The target was the TnsA endonuclease N-terminal domain-containing protein from Pseudomonas.

Target sequence: MTSFVPSPLPPKVSIQPRKLLTSGQPHRRVTHFPSLKNKEMVACESRWHARFCLHLEFEPKVVAYASRPLALQFAEAEVTARPDFAAILADGRQVYYHVSFSEEILDPRQQQRLSVVRECFGNNGLIFEHITPALYQATARTETLSFLYHHAYGASPAQAPFIKQLLQEKMQGRATIRNLAAHGVRVMDIAFAIFFQYIHTDLQQSVDLNTLVEAR

Starting nanobody, numbered sequentially along the chain: QVQLVESGGGLVQAGGSLRLSCAASGRTSSIKAMGWFRQAPGKEREIVGAINRDGRLTYYADSVRGRVTISRDYAQNTVYLQMNSLKPEDTAVYYCAASRYDLFVLAFLQRLYDYWGQGTQVTVSS

Folding the sequences together gives this model.
């Protein structure tokens, strides 16, 4: 027996390509998000979609993701779903996302279409999530995450465990960012370690040199 | 811990056909998907197509859709790329790749392929 013995696919589901996002199309702006997890720029349909990328980067169990993943064709309902995002989790599961721009109430036809899509996903054992602005809209937490992500540019990811270890072994589990820097740790590596949750602080507060970080 | 070896490349005239093979060895039970990529001189590597573990879910890039077929031989741990109606633009080094993830709608993300073969040259003359 070979390791390629087939397992069942979700019945009646197939994939289809999607058109690429291109800047320069009339009435369409493309925002590019610099993804550390994907090691490439992610072309997004809007600034709100790019902000959701920040959330996916922050989520520890997300391994990789795409904006505008391949479309899903559900034969039973003659429905083609075009999720805004899809992600692969560390445990191998995939999650598909519909991202709303605002808290506005969808009109009845849009609500019906979303309900049909959700049902198709559920009937086929696929994970579907509707993301509202509350998750990713501009809040103190989101602004802090954006600040940290920006300052993590050029970081050495391998340093994050060592920063955690330094706190645990030589700084009684906590220190200011200033004190970490005085021990020779680069600020960009500290920003990376906070963003990717190797070390912790209150993300509802802005981050500066006086911010206390913990190895817990 | 998985090794991939491509074969079947070579020189072919435009309009001709070629069949590439990718033999997998090692801990192949961890593989959930396999793909074919190509890289032409001076260009970035691009997906040609992909197939999941049970062979029922396939993806083909638009540039080759209708001209290629990916298939599997479970007894020999081998994945094939049958290419027909070849064009000079198909000239490239073709790479086999394998992923521990069932890639599904993410099959085009090269980052998700854990193992790569050495590549085989395909040259299409006009």
């Amino acid at each position: 027996m070979t390791s390629f013995v087939p397992s069942p696919l979700p019945p009646k589901v197939s994939i289809q390509p999607r058109k690429l996002l291109t800047s320069g199309q009339p009435h369409r702006r493309v925002t590019h998000f610099p993804s550390l997890k994907n090691k490439e720029m992610v072309a997004c349909e809007s600034r709100w979609h790019a902000r959701f990328c920040l959330h996916l980067e922050f989520e520890p169990k997300v391994v990789a993701y795409a904006s505008r993943p391949l479309a899903l064709q559900f034969a039973e309902a003659e429905v083609t779903a075009r999720p805004d995002f899809a992600a692969i989790l560390a445990d191998g599961r995939q999650v598909y996302y519909h991202v709303s721009f605002s808290e506005e109430i969808l009109d009845p036809r849009q609500q019906q279409r979303l309900s049909v899509v959700r049902e198709c996903f559920g009937n086929n054992g696929l994970i579907f999530e509707h993301i509202t602005p509350a998750l990713y809209q501009a809040t103190a937490r989101t602004e802090t995450l954006s600040f940290l992500y920006h300052h993590a540019y050029g970081a050495s990811p391998a340093q994050a465990p060592f920063i955690k270890q330094l706190l645990q072994e030589k700084m009684q589990g906590r220190a200011t960012i200033r004190n970490l820097a005085a021990h020779g740790v680069r600020v960009m590596d500290i920003a990376f370690a906070i963003f990717f949750q190797y070390i912790h602080t209150d993300l509802q507060q802005s981050v500066d040199l006086n911010t206390l970080v913990e190895a817990r | 811990q998985v090794q991939l070896v491509e074969s079947g490349g070579g020189l072919v005239q435009a309009g001709g056909s070629l069949r590439l093979s990718c033999a997998a060895s090692g801990r192949t039970s961890s593989i959930k998907a396999m793909g074919w990529f190509r890289q032409a001189p001076g260009k970035e590597r691009e997906i040609v197509g992909a197939i999941n573990r049970d062979g029922r879910l396939t993806y083909y890039a638009d540039s080759v859709r209708g001209r290629v077929t990916i298939s599997r031989d479970y007894a020999q741990n081998t994945v094939y790329l049958q290419m027909n109606s070849l064009k000079p633009e198909d000239t490239a080094v073709y790479y086999c790749a394998a992923s521990r993830y069932d890639l599904f709608v993410l099959a085009f993300l090269q980052r998700l392929y854990d193992y790569w073969g050495q590549g085989t040259q395909v040259t299409v003359s006009s």

Every structure and binding outcome here was predicted by computation, and none was measured.

The first mutant carried arginine in place of Phe104, a CDR3 residue that had packed against the target's Val13, Ile15, Leu72 and Tyr96. The predicted effect on binding was strongly favorable, and this mutant became the current lead. The arginine hydrogen-bonded to the backbone of target Ser7 and lay against Leu9 and Gln94. Its long, polar-tipped side chain probably gained enough by reaching that backbone to outweigh the lost hydrophobic packing.

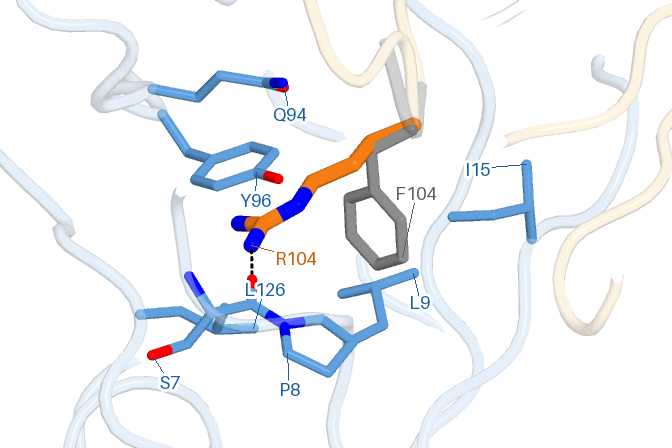
Arginine in place of Phe104 near target Ser7, Leu9 and Gln94, with the old side chain gray, the new one orange and target residues blue. Throughout, dashed lines are the polar contacts of just the one model drawn; the description keeps to bonds found in a majority of the models.

The next mutant put glycine in place of Tyr101 and valine in place of Leu112, both in CDR3. The tyrosine had touched target Val63 and Ile88, and the leucine Ala64 and Ile88. Were the lead to take on this pair, the predicted result would be a loss of binding. Gly101 only grazed target Val5 and Pro6, and Val112 kept Ile88 alone. Thinner coverage of this hydrophobic patch was a likely cause, though neither mutation was isolated.

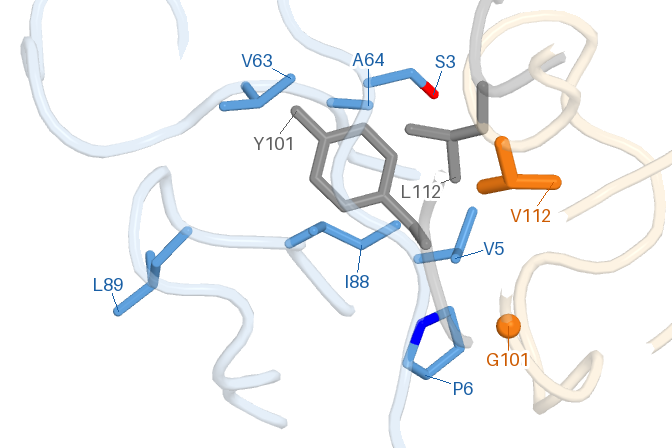
Glycine at 101 and valine at 112, with target Val63, Ala64 and Ile88.

Arginine in place of Phe108 came with tyrosine in place of Leu109, also in CDR3. Phe108 had rested on target Ala66, Pro69 and Leu70, and Leu109 on Tyr65. Set against the current lead, this mutant was a much weaker predicted binder. It could not be placed reliably on the target. A charge on a nonpolar surface, a bulkier neighbor, or both may have been responsible.

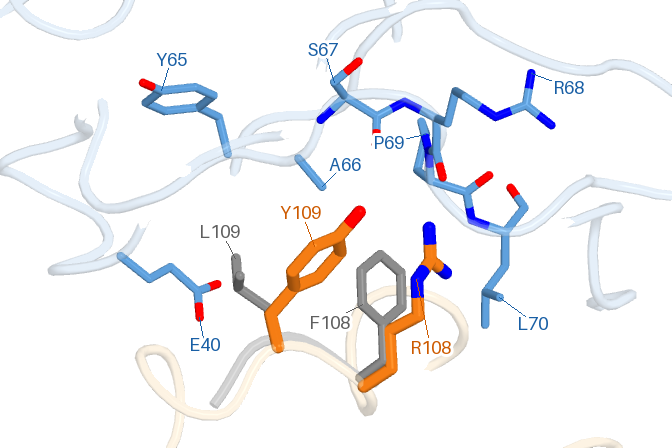
Arginine at 108 and tyrosine at 109, overlaid on the lead's pose near target Tyr65, Ala66, Pro69 and Leu70.

Tyrosine in place of Val105 was paired with phenylalanine in place of Leu106. The CDR3 valine had packed on target Pro69, Leu70, Leu72 and Tyr96, with a main-chain hydrogen bond to Leu70, while the leucine had covered Ala66, Ala86, Ala87 and Ile88. The pair made a far weaker predicted hit than the lead. No dependable binding geometry emerged, perhaps because these snug sites lacked room for one or both rings.

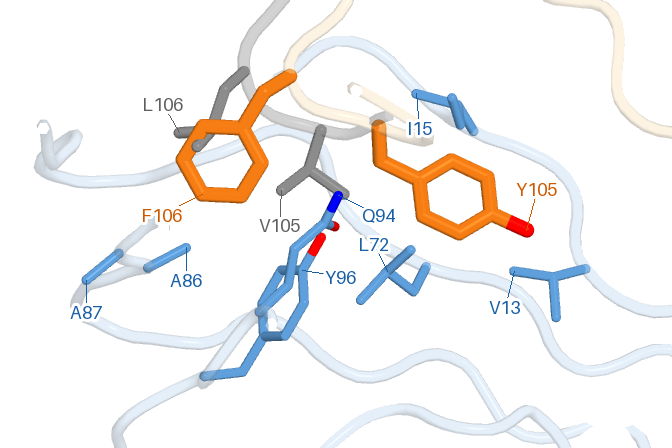
Tyrosine at 105 and phenylalanine at 106, with target Leu72, Ala86, Ala87 and Tyr96.

Glycine in place of Leu109 removed the binder side chain that had leaned on target Tyr65. The computed verdict was sharply reduced binding. The complex became too uncertain to assign contacts. So modest an interaction hardly explained the loss, and the leucine may also have helped hold CDR3 in shape.

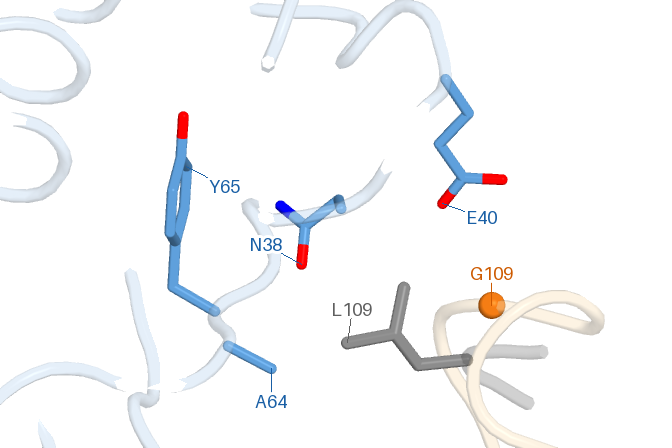
Glycine in place of Leu109, with target Ala64 and Tyr65.

Phenylalanine in place of Leu112 enlarged a binder residue that had touched target Ala64 and Ile88. By prediction, this mutant probably bound less strongly. The ring kept both partners, but the nanobody shifted. Its Arg111 gained a salt bridge to target Glu40, while its Leu106 lost Ala86 and its Phe108 lost Ala66. The extra bulk seemed to be accommodated at the expense of nearby packing.

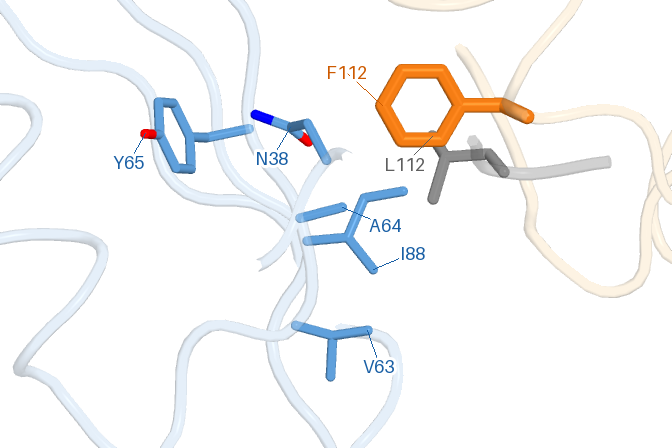
Phenylalanine in place of Leu112, with target Ala64 and Ile88.

Methionine in place of Tyr101 and threonine in place of Leu112 changed the binder residues that had shared target Ile88 and touched Val63 and Ala64, respectively. The modelled effect on binding was strongly unfavorable. No trustworthy complex resulted. Losing the ring or adding a hydroxyl beside this nonpolar patch could have hurt, although neither explained why this pair fared worse than glycine and valine.

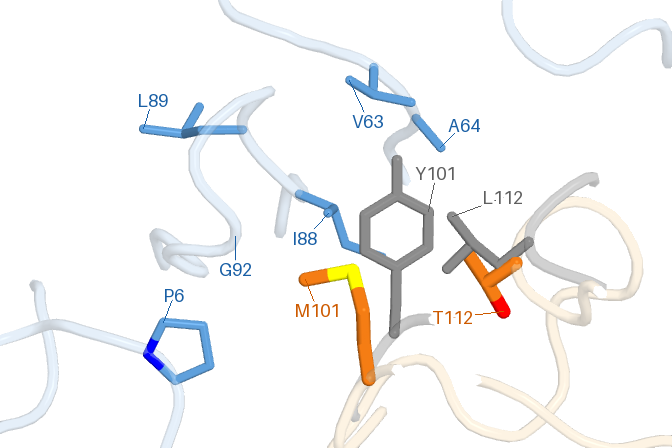
Methionine at 101 and threonine at 112, with target Val63, Ala64 and Ile88.

Isoleucine in place of Leu106 changed only the branching of the binder side chain over target Ala66, Ala86, Ala87 and Ile88. Adopting it would, by prediction, cost the lead some binding. Isoleucine kept Ala66 and Ile88 but missed Ala86 and Ala87. Branching nearer the backbone apparently filled the site less completely, despite similar hydrophobicity.

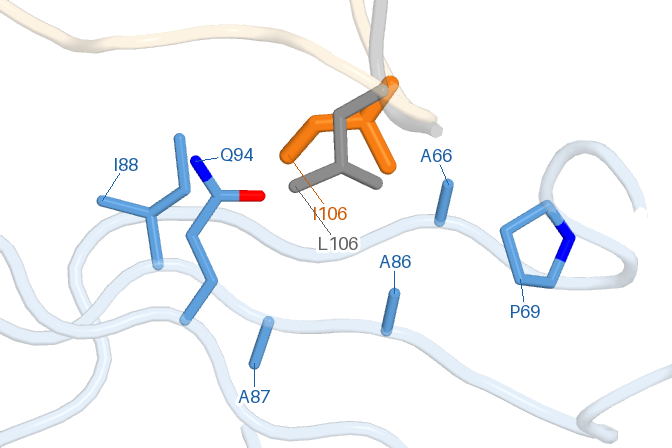
Isoleucine in place of Leu106, with target Ala66, Ala86, Ala87 and Ile88.

Leucine in place of Arg104 was combined with proline in place of Gln110. The arginine had engaged target Ser7, Leu9 and Gln94, whereas the CDR3 glutamine had no lasting partner. Beside the current lead, this mutant was a weaker predicted binder. Leu104 touched only Gln94, Pro110 found no steady contact, and the binder's Phe108 slipped off target Ala66 and Pro69. The missing hydrogen bond to Ser7 plausibly mattered, but proline could also have bent the loop.

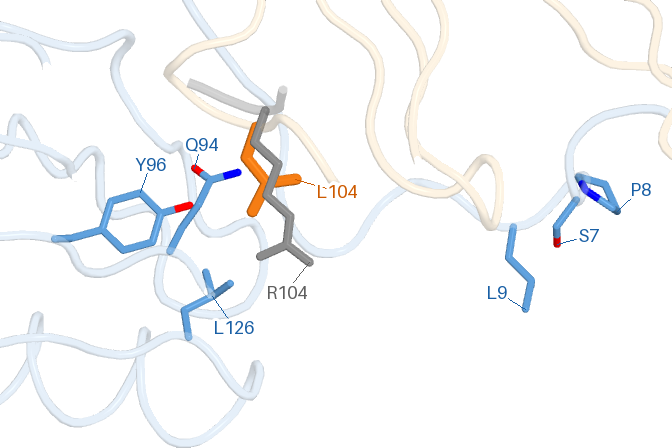
Leucine in place of Arg104, with target Ser7, Leu9 and Gln94.

Serine went in place of both Tyr101, which had touched target Val63 and Ile88, and Leu109, which had touched Tyr65. The double mutant was a much weaker computed hit than the lead. Its position on the target was unresolved. Small polar groups presumably could not replace the packing of the larger residues, though their separate effects were unknown.

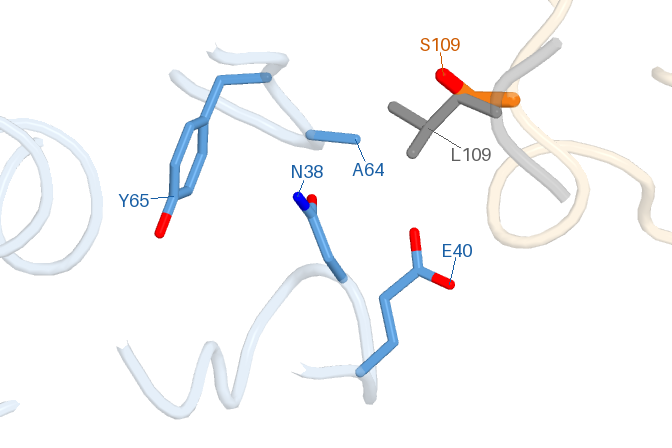
Serine in place of Leu109, overlaid on the lead's pose near target Ala64 and Tyr65.

Glutamate in place of Tyr101 altered just the binder's contact with target Val63 and Ile88. The predicted verdict was greatly reduced binding. The model settled on no credible arrangement. A carboxylate is costly to bury against aliphatic side chains, and this single mutation supported the inference that the site preferred a broad, uncharged ring.

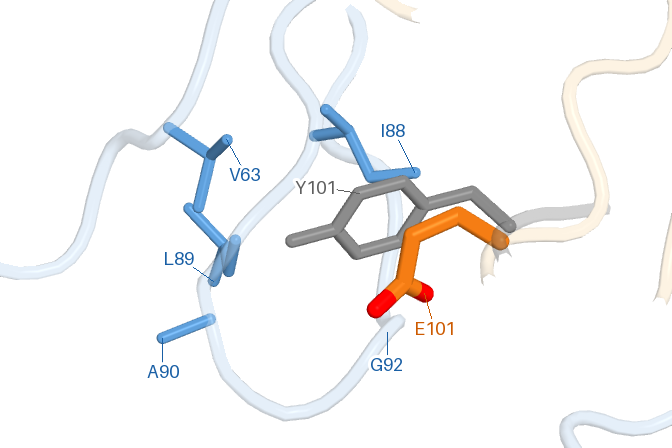
Glutamate in place of Tyr101, overlaid on the lead's pose near target Val63 and Ile88.

Tyrosine in place of Arg104 accompanied isoleucine in place of Leu106. The arginine had reached target Ser7, Leu9 and Gln94, and the leucine Ala66 and Ala86 through Ile88. In the model, this mutant probably bound less tightly. Tyr104 merely brushed target Ile15, Leu70, Gln94 and Tyr96, while Ile106 kept Ala86 and Ile88. Since isoleucine had been unfavorable alone, the tyrosine's share was unclear, but it did not reproduce the bond to Ser7.

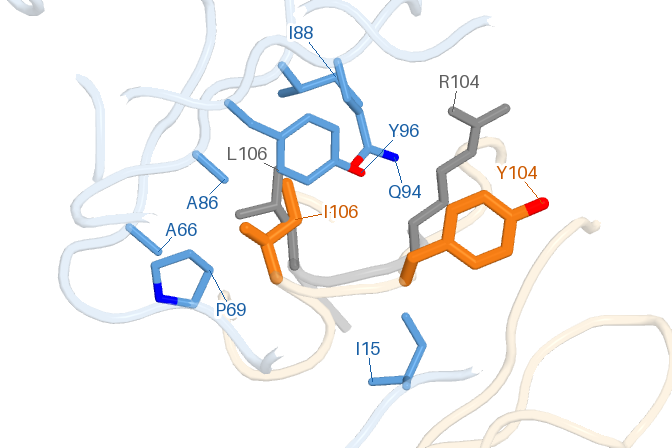
Tyrosine at 104 and isoleucine at 106, with target Ile15, Ala86, Ile88, Gln94 and Tyr96.

Glutamine in place of Leu57, in CDR2, came with valine in place of Arg111, in CDR3. The leucine had touched target Leu9. The arginine had hydrogen-bonded to the backbone of target Lys37 and packed on Asn38, close to Lys39. The predicted effect was favorable, and the mutant became the current lead. Gln57 kept Leu9 and added hydrogen bonds to the backbone of Val13 and Ile15, while Val111 kept Asn38. The new bonds, relief of charge repulsion with Lys39, or both may have helped.

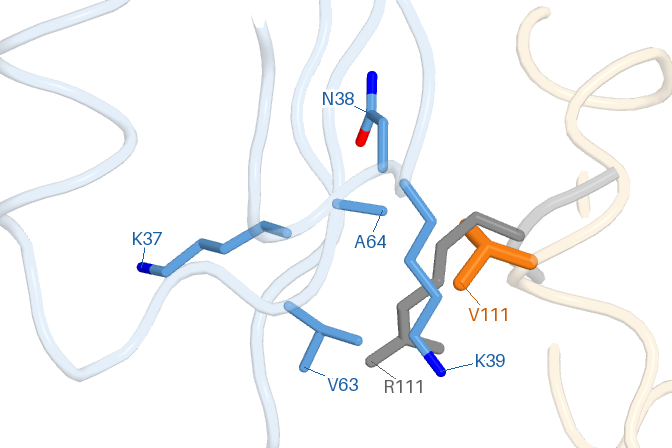
Valine in place of Arg111, with target Lys37, Asn38 and Lys39.

Glutamine in place of Lys32, in CDR1, was paired with proline in place of Ala107, in CDR3. Neither old residue had touched the target consistently. Adding both to the current lead gave a predicted improvement in binding, and they were kept. Gln32 packed on target Pro6 and Pro107 on Leu70, although the binder's Gln57 lost its bond to Val13. Added packing or a stiffer CDR3 could have contributed, but neither mutation was tested alone.

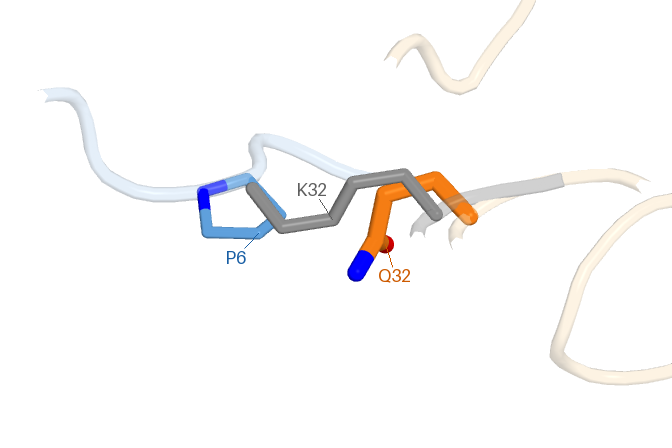
Glutamine in place of Lys32, with target Pro6.

That mutant, carrying Gln32, Gln57, Arg104, Pro107 and Val111, was the best overall, with a confidently modelled interface and far better predicted binding than the start.

Final sequence: QVQLVESGGGLVQAGGSLRLSCAASGRTSSIQAMGWFRQAPGKEREIVGAINRDGRQTYYADSVRGRVTISRDYAQNTVYLQMNSLKPEDTAVYYCAASRYDLRVLPFLQVLYDYWGQGTQVTVSS

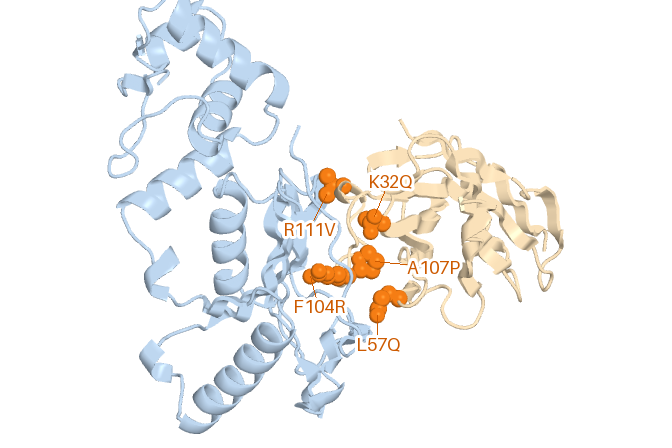
The whole final complex, with the target pale blue, the binder pale orange and side chains that differ from the start as orange spheres.

Overall, the predictions favored a CDR3 that fitted the target's hydrophobic surface closely. Binder Val105 and Phe108 lay around target Leu70, with Val105 also pairing with its backbone. Tyr101 and leucines at 106 and 112 covered target Ile88, and Leu109 rested on Tyr65. Toward the target's N-terminus, the predictions favored a long hydrogen-bond donor at 104, where arginine reached the Ser7 backbone and, in the final design, Tyr96. Glutamines at 32 and 57, proline at 107 and an uncharged residue at 111 had support only in pairs. The changes to avoid, by these predictions, were negative charge at 101, altered branching at 106, loss of the side chain at 109 and extra bulk at 112, along with the paired aromatics at 105 and 106 and the arginine and tyrosine pair at 108 and 109.